Substitutions in an antibody Fv against an Ssb-like OB-fold protein

The target is a single-stranded DNA binding protein with an Ssb-like OB-fold domain. The antibody sits on a face of β-strands and adjoining loops, where basic, aromatic and small polar side chains mix.

Target sequence: MTIEDAKNQRSDITLQGTIEEKGEPRTVNTKYGETQVCDSYLKDETGRIKLTLWGEDIEKVKNGDTVSIQGAYTTTFRNEVQLNVPKKNGKLEVISN

Starting Fv: VH: QVQLQHSGGGLEQPGGSLRISCAASGFTSSNYDDSWVRQAPGKGLQWVSTILSSDGSTHYADSVRGRFTVSRDTSKNMVYLQMNSLRVEDTALYYCVKEDPLEDFWGQGTLVTVSS VL: DIQMTQSPATLSVSPGETVTLSCRASQSVGDGLAWYRHKAGQAPMILVSGLYPDASGAPARFSGSGYGTEFTLTITSLQSEDFAVYYCLQIYTNFLTFGQGTKVEVK

Folding the sequences together gives this model.
């Protein structure tokens, strides 16, 4: 599906896109302990969506990489839809550099 | 260590003006939105205003729109709330808040009292 | 503005009990709801955010659920610091709205 399709779907989101505007990692506390999080965007021909990168996914990707995402979900914060890849049943893979 | 230090506050008459401020220190990221939240005596929490980190746009609760102005000076790590045309119902403890979708940080609050 | 209505207004319970607090939105806020605990003399503390349900730093005894207009906060095994006022906050729009609060007090 496209990014514009994904913005209208809550869960079970499968899509591909190009990473852009990857920010600096920062440390946050979760109920599972400290981890790192990094803001980024995922872009395709229909638009872009905020993508939060967690833990080991941060080091997997760089700006310009094309990634495949499976099992993702969306949330909305202050009128901006964002995409998240859950640790359980979600997957992010680099498919081209 | 992150810290939000309030200053300003005090007693004003209805129709008067007051500026309150909040100094931030110890923050390593600039991606937080800045909000003001207040609590009137015996009442719950009320959001007042936000200035967004992304584009600097400002947003206000209906009860203060046109009377209050939120601003910040990023070079000094300061957030301000200019309160004009004060009303008795603006009497509250005012908190500054730095926030994003994952976490927030609150100041200790400063008291603003509006009475004749 | 989106109105947030909390219930009950007050809840009297004993330490160690499990409680469920409710929050209703006047229109859909999707997942954009957060819960706060506010103890007198302290700043409010965020407990749960629907945006990142597994990323909260709050103790595990706090769990939130809901989507759209109906939301709950469950607190298991109430501790002494949990006797406080709880607020829901919609963060879905740029015009944030707190509920009126639920006071949890010792029986």
């Amino acid at each position: 599906m496209t990014i514009e399709d994904a913005k209208n779907q809550r869960s079970d989101i499968t899509l591909q896109g190009t990473i852009e505007e990857k920010g600096e990692p920062r440390t946050v506390n979760t109920k599972y302990g400290e981890t790192q999080v990094c803001d980024s965007y995922l872009k395709d021909e229909t638009g872009r969506i905020k993508l939060t990168l967690w833990g080991e996914d941060i080091e997997k990707v760089k700006n310009g990489d094309t990634v495949s995402i499976q099992g993702a979900y969306t949330t909305t914060f202050r009128n901006e839809v964002q995409l998240n890849v859950p640790k359980k049943n979600g997957k992010l893979e680099v498919i081209s550099n | 260590q992150v810290q939000l230090q309030h200053s300003g506050g005090g007693l004003e008459q209805p129709g008067g003006s007051l500026r309150i401020s909040c100094a931030a220190s110890g923050f390593t990221s600039s991606n937080y939105d800045d909000s003001w939240v207040r609590q009137a005596p015996g009442k719950g929490l009320q959001w007042v205003s936000t200035i967004l980190s992304s584009d600097g746009s400002t947003h206000y609760a209906d009860s203060v729109r046109g009377r209050f102005t939120v601003s910040r000076d990023t070079s000094k790590n300061m957030v301000y709330l200019q309160m004009n045309s004060l009303r008795v119902e603006d009497t509250a403890l005012y908190y500054c808040v730095k926030e994003d979708p994952l976490e927030d940080f609150w100041g200790q609050g400063t008291l603003v009292t509006v009475s004749s | 503005d989106i109105q947030m209505t909390q219930s009950p207004a007050t809840l009297s319970v004993s330490p160690g009990e499990t409680v469920t607090l409710s929050c209703r939105a006047s229109q859909s806020v999707g997942d954009g709801l957060a819960w706060y605990r506010h103890k007198a003399g302290q700043a409010p503390m965020i407990l749960v955010s629907g945006l990142y349900p597994d990323a909260s730093g709050a103790p595990a005894r706090f769990s939130g659920s809901g989507y759209g207009t109906e939301f709950t906060l469950t607190i298991t095994s109430l501790q002494s610091e949990d006797f406080a006022v709880y607020y829901c906050l919609q963060i879905y729009t740029n015009f944030l709205t707190f509920g009126q609060g639920t006071k949890v007090e010792v029986k």

HC and LC mark the antibody's heavy and light chains, each numbered sequentially from its first residue. All structures and binding outcomes here are computed, and none has been measured. Each variant is built on and compared with the parent, the best design up to that point.

Variant 1. HC L102→V seems, by prediction, to bind more strongly than the parent, here the starting Fv. This CDR-H3 leucine lies against target V37 and W54, and the shorter valine keeps the W54 contact. Elsewhere, target R78 gains a hydrogen bond from HC S35 and packing from HC E99 while losing HC L52, and HC D100 approaches the like-charged target D39. The smaller side chain may let the loop settle differently. Valine is carried forward.

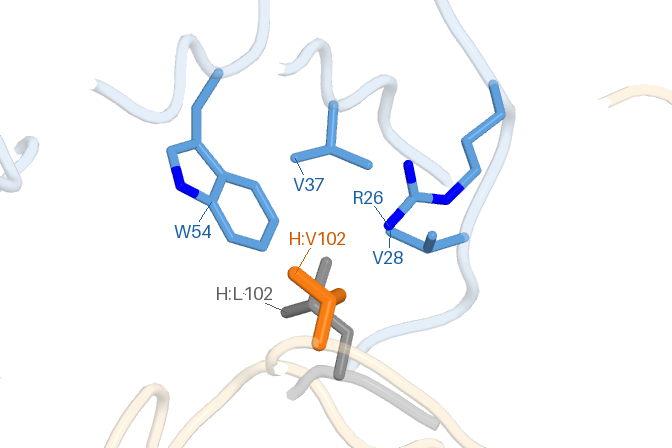
HC L102→V near target R26, V28, V37 and W54, with the old side chain gray, the new one orange and target residues blue. Each close-up shows one of several predicted models, with close polar atoms joined by dashes; the text follows the consensus of the predictions, so the two can differ.

Variant 2. HC D100→N/HC V102→F is called worse in the prediction. Asparagine removes the like-charge pairing with target D39 but gives up the salt bridge to target R26. Phenylalanine spreads across target R26, V37, T52 and W54, while HC P101 loses contact with target Q82. The wider packing brings no net gain, and either the lost charge or the added bulk could be responsible.

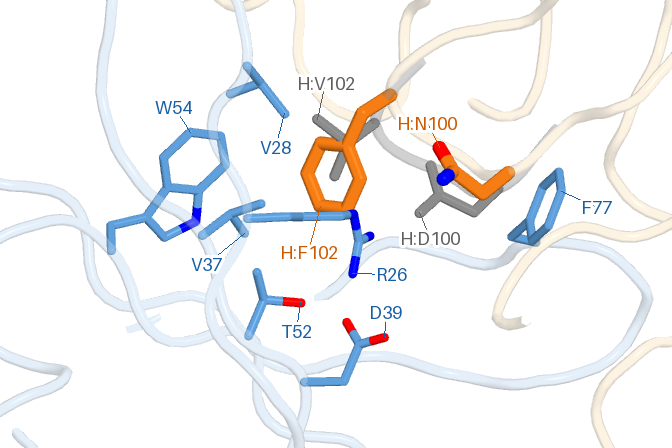
HC D100→N and HC V102→F among target R26, V28, V37, D39, T52, W54 and F77.

Variant 3. HC E103→Y/LC D54→S is predicted to bind less tightly than the parent. Tyrosine trades the salt bridge with target R26 for packing and a hydrogen bond to the backbone at target N29. In CDR-L2, serine keeps the backbone hydrogen bond to target K31 but packs there instead of on target Y32. Removing acids beside basic target residues may be the cost, though the substitutions cannot be separated.

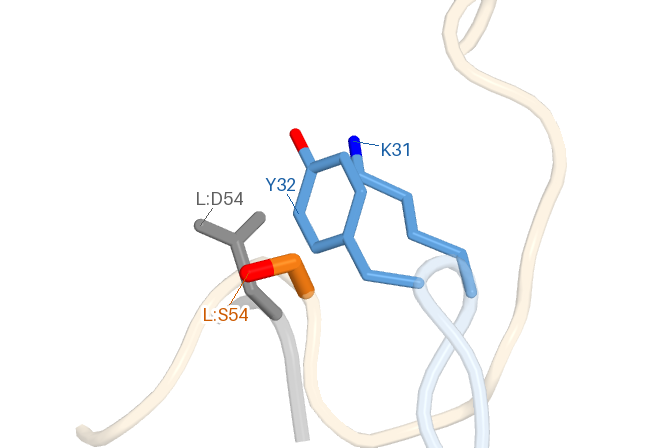
LC D54→S beside target K31 and Y32.

Variant 4. HC S35→R appears in the model to bind far less strongly than the parent. The small CDR-H1 serine hydrogen-bonds to target R78. With arginine, the complex cannot be placed reliably, so there are no new contacts to read. A long, positive side chain would plausibly both crowd and repel the target's arginine.

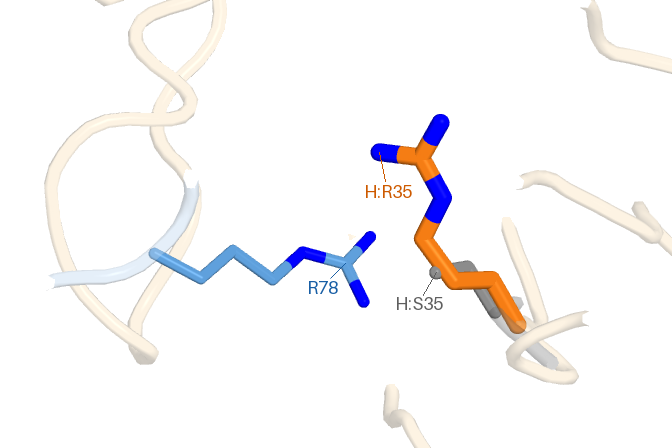
HC S35→R with target R78.

Variant 5. For HC E103→D, the computed call is no difference. The shorter acid loses the salt bridge to target R26 and rests on target V28. Several contacts around target R78 also go, including the HC S35 hydrogen bond, while HC L52 returns to it. Neither that bridge nor that hydrogen bond looks essential. The parent keeps glutamate.

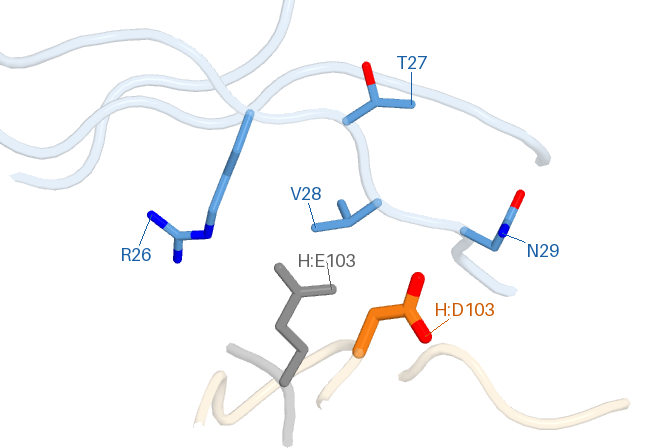
HC E103→D beside target R26, T27, V28 and N29.

Variant 6. LC D31→Q is expected to bind less tightly than the parent. This CDR-L1 aspartate forms a salt bridge with target R10 and packs on target T75. Glutamine preserves the packing but, being neutral, cannot make the bridge. With no other substitution present, the result suggests that the negative charge matters here.

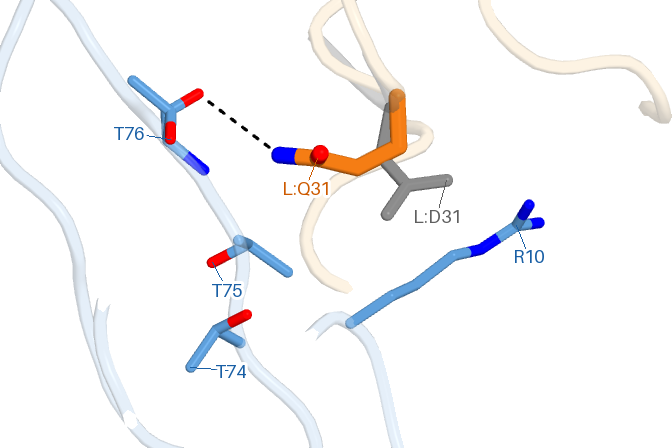
LC D31→Q near target R10, T74, T75 and T76.

Variant 7. HC S35→V/LC G32→D seems, as modelled, to bind far less strongly than the parent, and yields no dependable structure. Valine lacks the hydroxyl that serine offers target R78, and aspartate adds bulk and charge where a glycine only grazes target T76. Since variant 5 tolerates losing the serine's hydrogen bond, crowding at either position is a likelier explanation.

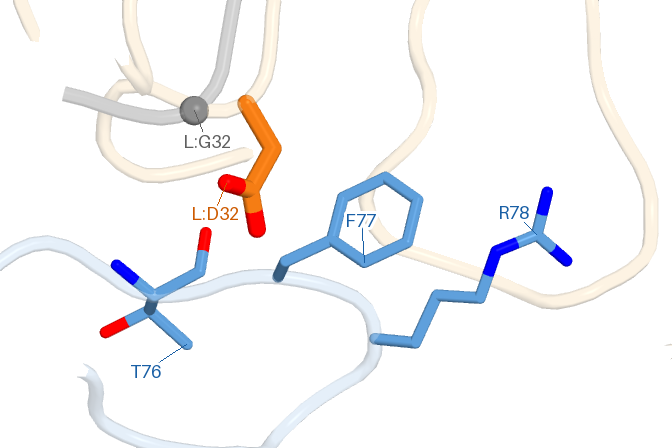
LC G32→D near target T76, F77 and R78.

Variant 8. HC D100→L/LC L51→R/LC Y52→M draws a predicted call of far worse. In the parent, the aspartate pairs with target R26 and the leucine covers target T75 and F77. The tyrosine packs around target W54 and hydrogen-bonds to target T52, Q82 and N84. The variant's binding mode is too uncertain to inspect. Putting a charge against an aromatic patch may hurt, but so may either other change.

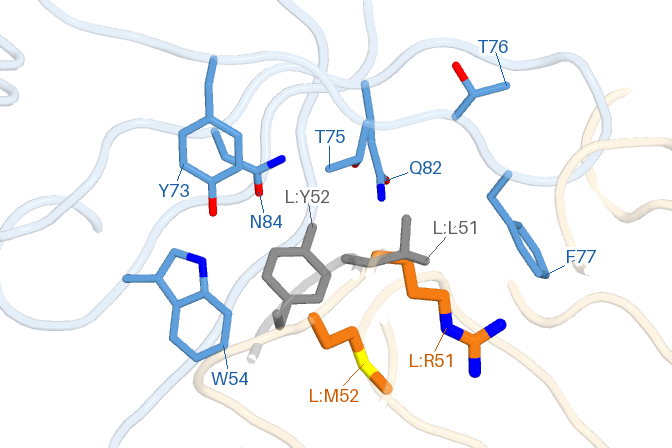
LC L51→R and LC Y52→M with target W54, Y73, T75, T76, F77, Q82 and N84.

Variant 9. HC S35→R/LC L96→F is computed to bind far less tightly than the parent, again without a credible placement. Both original residues touch target R78, the serine through a hydrogen bond and the CDR-L3 leucine through packing. The arginine alone causes a large drop in variant 4, so little can be learned about the phenylalanine.

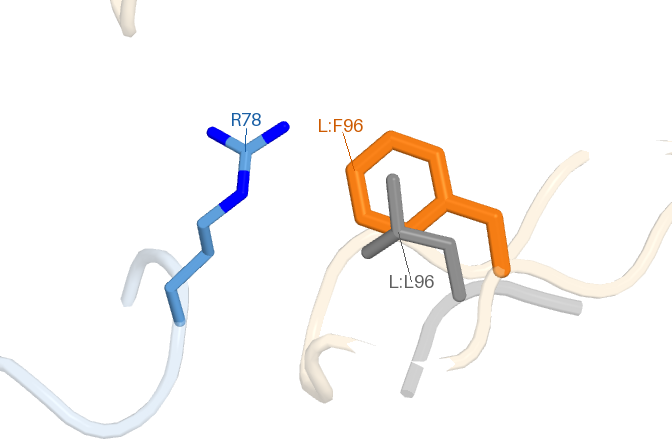
LC L96→F with target R78.

Variant 10. HC S29→L/LC Y52→P/LC Y92→F seems in the prediction to bind about as strongly as the parent. HC 29 goes from brushing target R26 to no lasting contact. Phenylalanine retains the packing on target T76 and the backbone hydrogen bonds to target R78 and N79, none of which needs a hydroxyl. Proline gives up the hydrogen bonds and close packing of LC Y52, and the contacts do not explain why that is tolerated. The parent is unchanged.

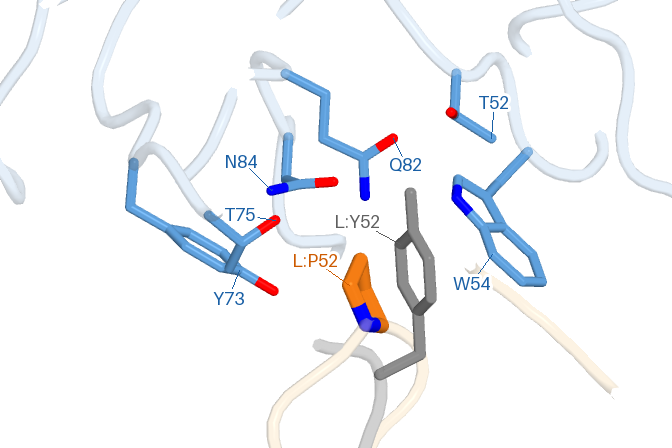
LC Y52→P facing target T52, W54, Y73, T75, Q82 and N84.

Variant 11. For HC E103→Q/LC S56→T/LC Y92→D, the modelled call is no difference. Glutamine swaps the target R26 salt bridge for a hydrogen bond to the backbone of target T27. Threonine loses a backbone hydrogen bond to target K31 and only skims target N29. Aspartate drops the packing on target T76 but keeps the backbone bonds to target R78 and N79, suggesting that LC 92 works mainly through its main chain. None is retained.

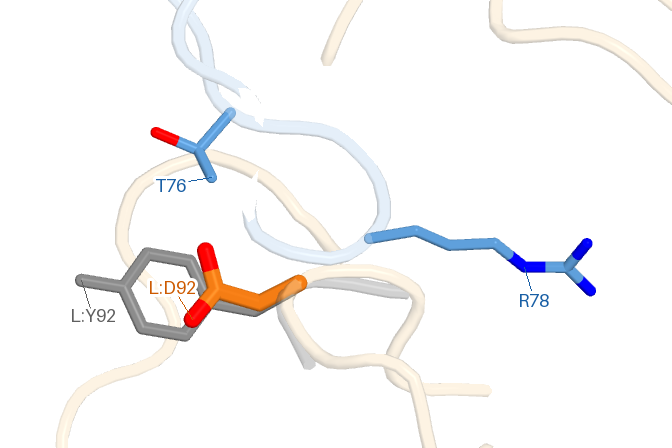
LC Y92→D beside target T76 and R78.

Variant 12. HC E99→L/HC V102→F/LC D54→E is predicted to bind less tightly than the parent. Leucine packs on target F77 instead of forming a salt bridge with target R78. Phenylalanine makes the same broad contacts as in variant 2, and the longer LC acid loosens its hold on target K31 and Y32. Any of these could contribute, although both variants carrying HC F102 fall behind.

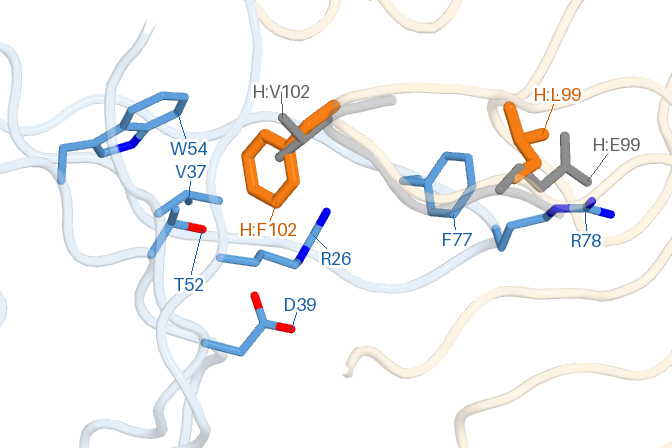
HC E99→L and HC V102→F among target R26, V37, D39, T52, W54, F77 and R78.

Variant 13. HC E99→D/LC L51→F seems, computationally, to bind far more strongly than the parent. Aspartate keeps the salt bridge to target R78 while shedding glutamate's packing, and LC I91 replaces LC N94 against that arginine. Phenylalanine stays on target F77 and shifts from target T75 to T76. A shorter acid may fit the arginine better, or the aromatic rings may pair well. Both substitutions enter the parent.

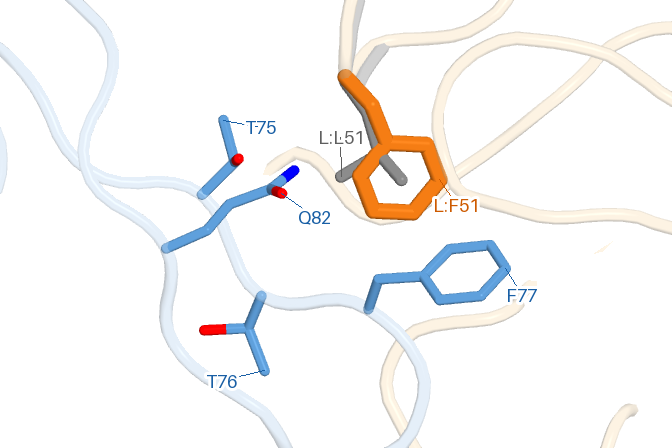
LC L51→F against target T75, T76, F77 and Q82.

Variant 14. HC T50→V/LC L96→T gets a predicted call of no difference. In CDR-H2, valine packs on target R78 as the similarly shaped threonine does. At LC 96, packing on R78 becomes a hydrogen bond, while the HC S35 hydrogen bond disappears and HC L52 regains contact. These exchanges may simply balance, and the parent stays.

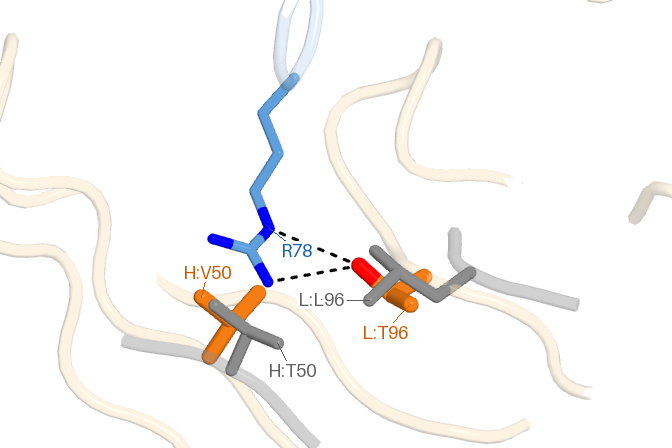
HC T50→V and LC L96→T around target R78.

Variant 15. HC D104→Q/LC F51→L/LC L96→D is expected to bind more tightly than the parent. HC 104 has no lasting target contact before or after, and the restored LC leucine returns to target T75 and F77. Aspartate at LC 96 turns packing on target R78 into a salt bridge, although the HC S35 hydrogen bond and some packing by HC D33 and HC V102 are lost. The new bridge is the most plausible source of the gain, but it is not tested alone. All three changes are kept.

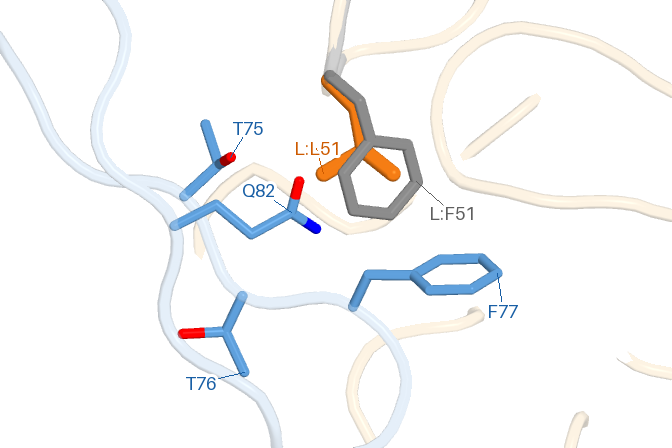
LC F51→L against target T75, T76, F77 and Q82.

Variant 15 is the best design overall, with a confidently modelled interface and far stronger predicted binding than the start. Its net substitutions are HC E99→D/HC L102→V/HC D104→Q/LC L96→D.

Final Fv: VH: QVQLQHSGGGLEQPGGSLRISCAASGFTSSNYDDSWVRQAPGKGLQWVSTILSSDGSTHYADSVRGRFTVSRDTSKNMVYLQMNSLRVEDTALYYCVKDDPVEQFWGQGTLVTVSS VL: DIQMTQSPATLSVSPGETVTLSCRASQSVGDGLAWYRHKAGQAPMILVSGLYPDASGAPARFSGSGYGTEFTLTITSLQSEDFAVYYCLQIYTNFDTFGQGTKVEVK

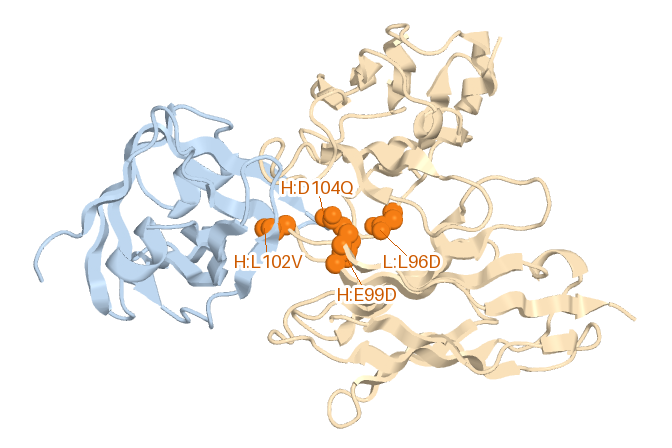
The final complex, with the target pale blue, the antibody pale orange and side chains that differ from the start as orange spheres.

For this target, the predictions favor short acids around its R78, supplied by HC D33, HC D99 and LC D96, with backbone hydrogen bonds from LC 91 and 92. They also favor keeping LC D31 opposite target R10. HC D100 and LC D54, facing target R26 and K31, seem worth preserving, though each is only changed in company.

Between these charges, the models favor compact hydrophobic packing: valine at HC 102 on target W54, and HC P101 with leucine or phenylalanine at LC 51 on target F77. HC 103, LC 92 and, surprisingly, LC 52 allow some variation. The clearest things to avoid are arginine at HC 35 and a neutral replacement for LC D31. Combined substitutions also argue, less firmly, against phenylalanine at HC 102, arginine at LC 51 and enlarging HC S35 or LC G32.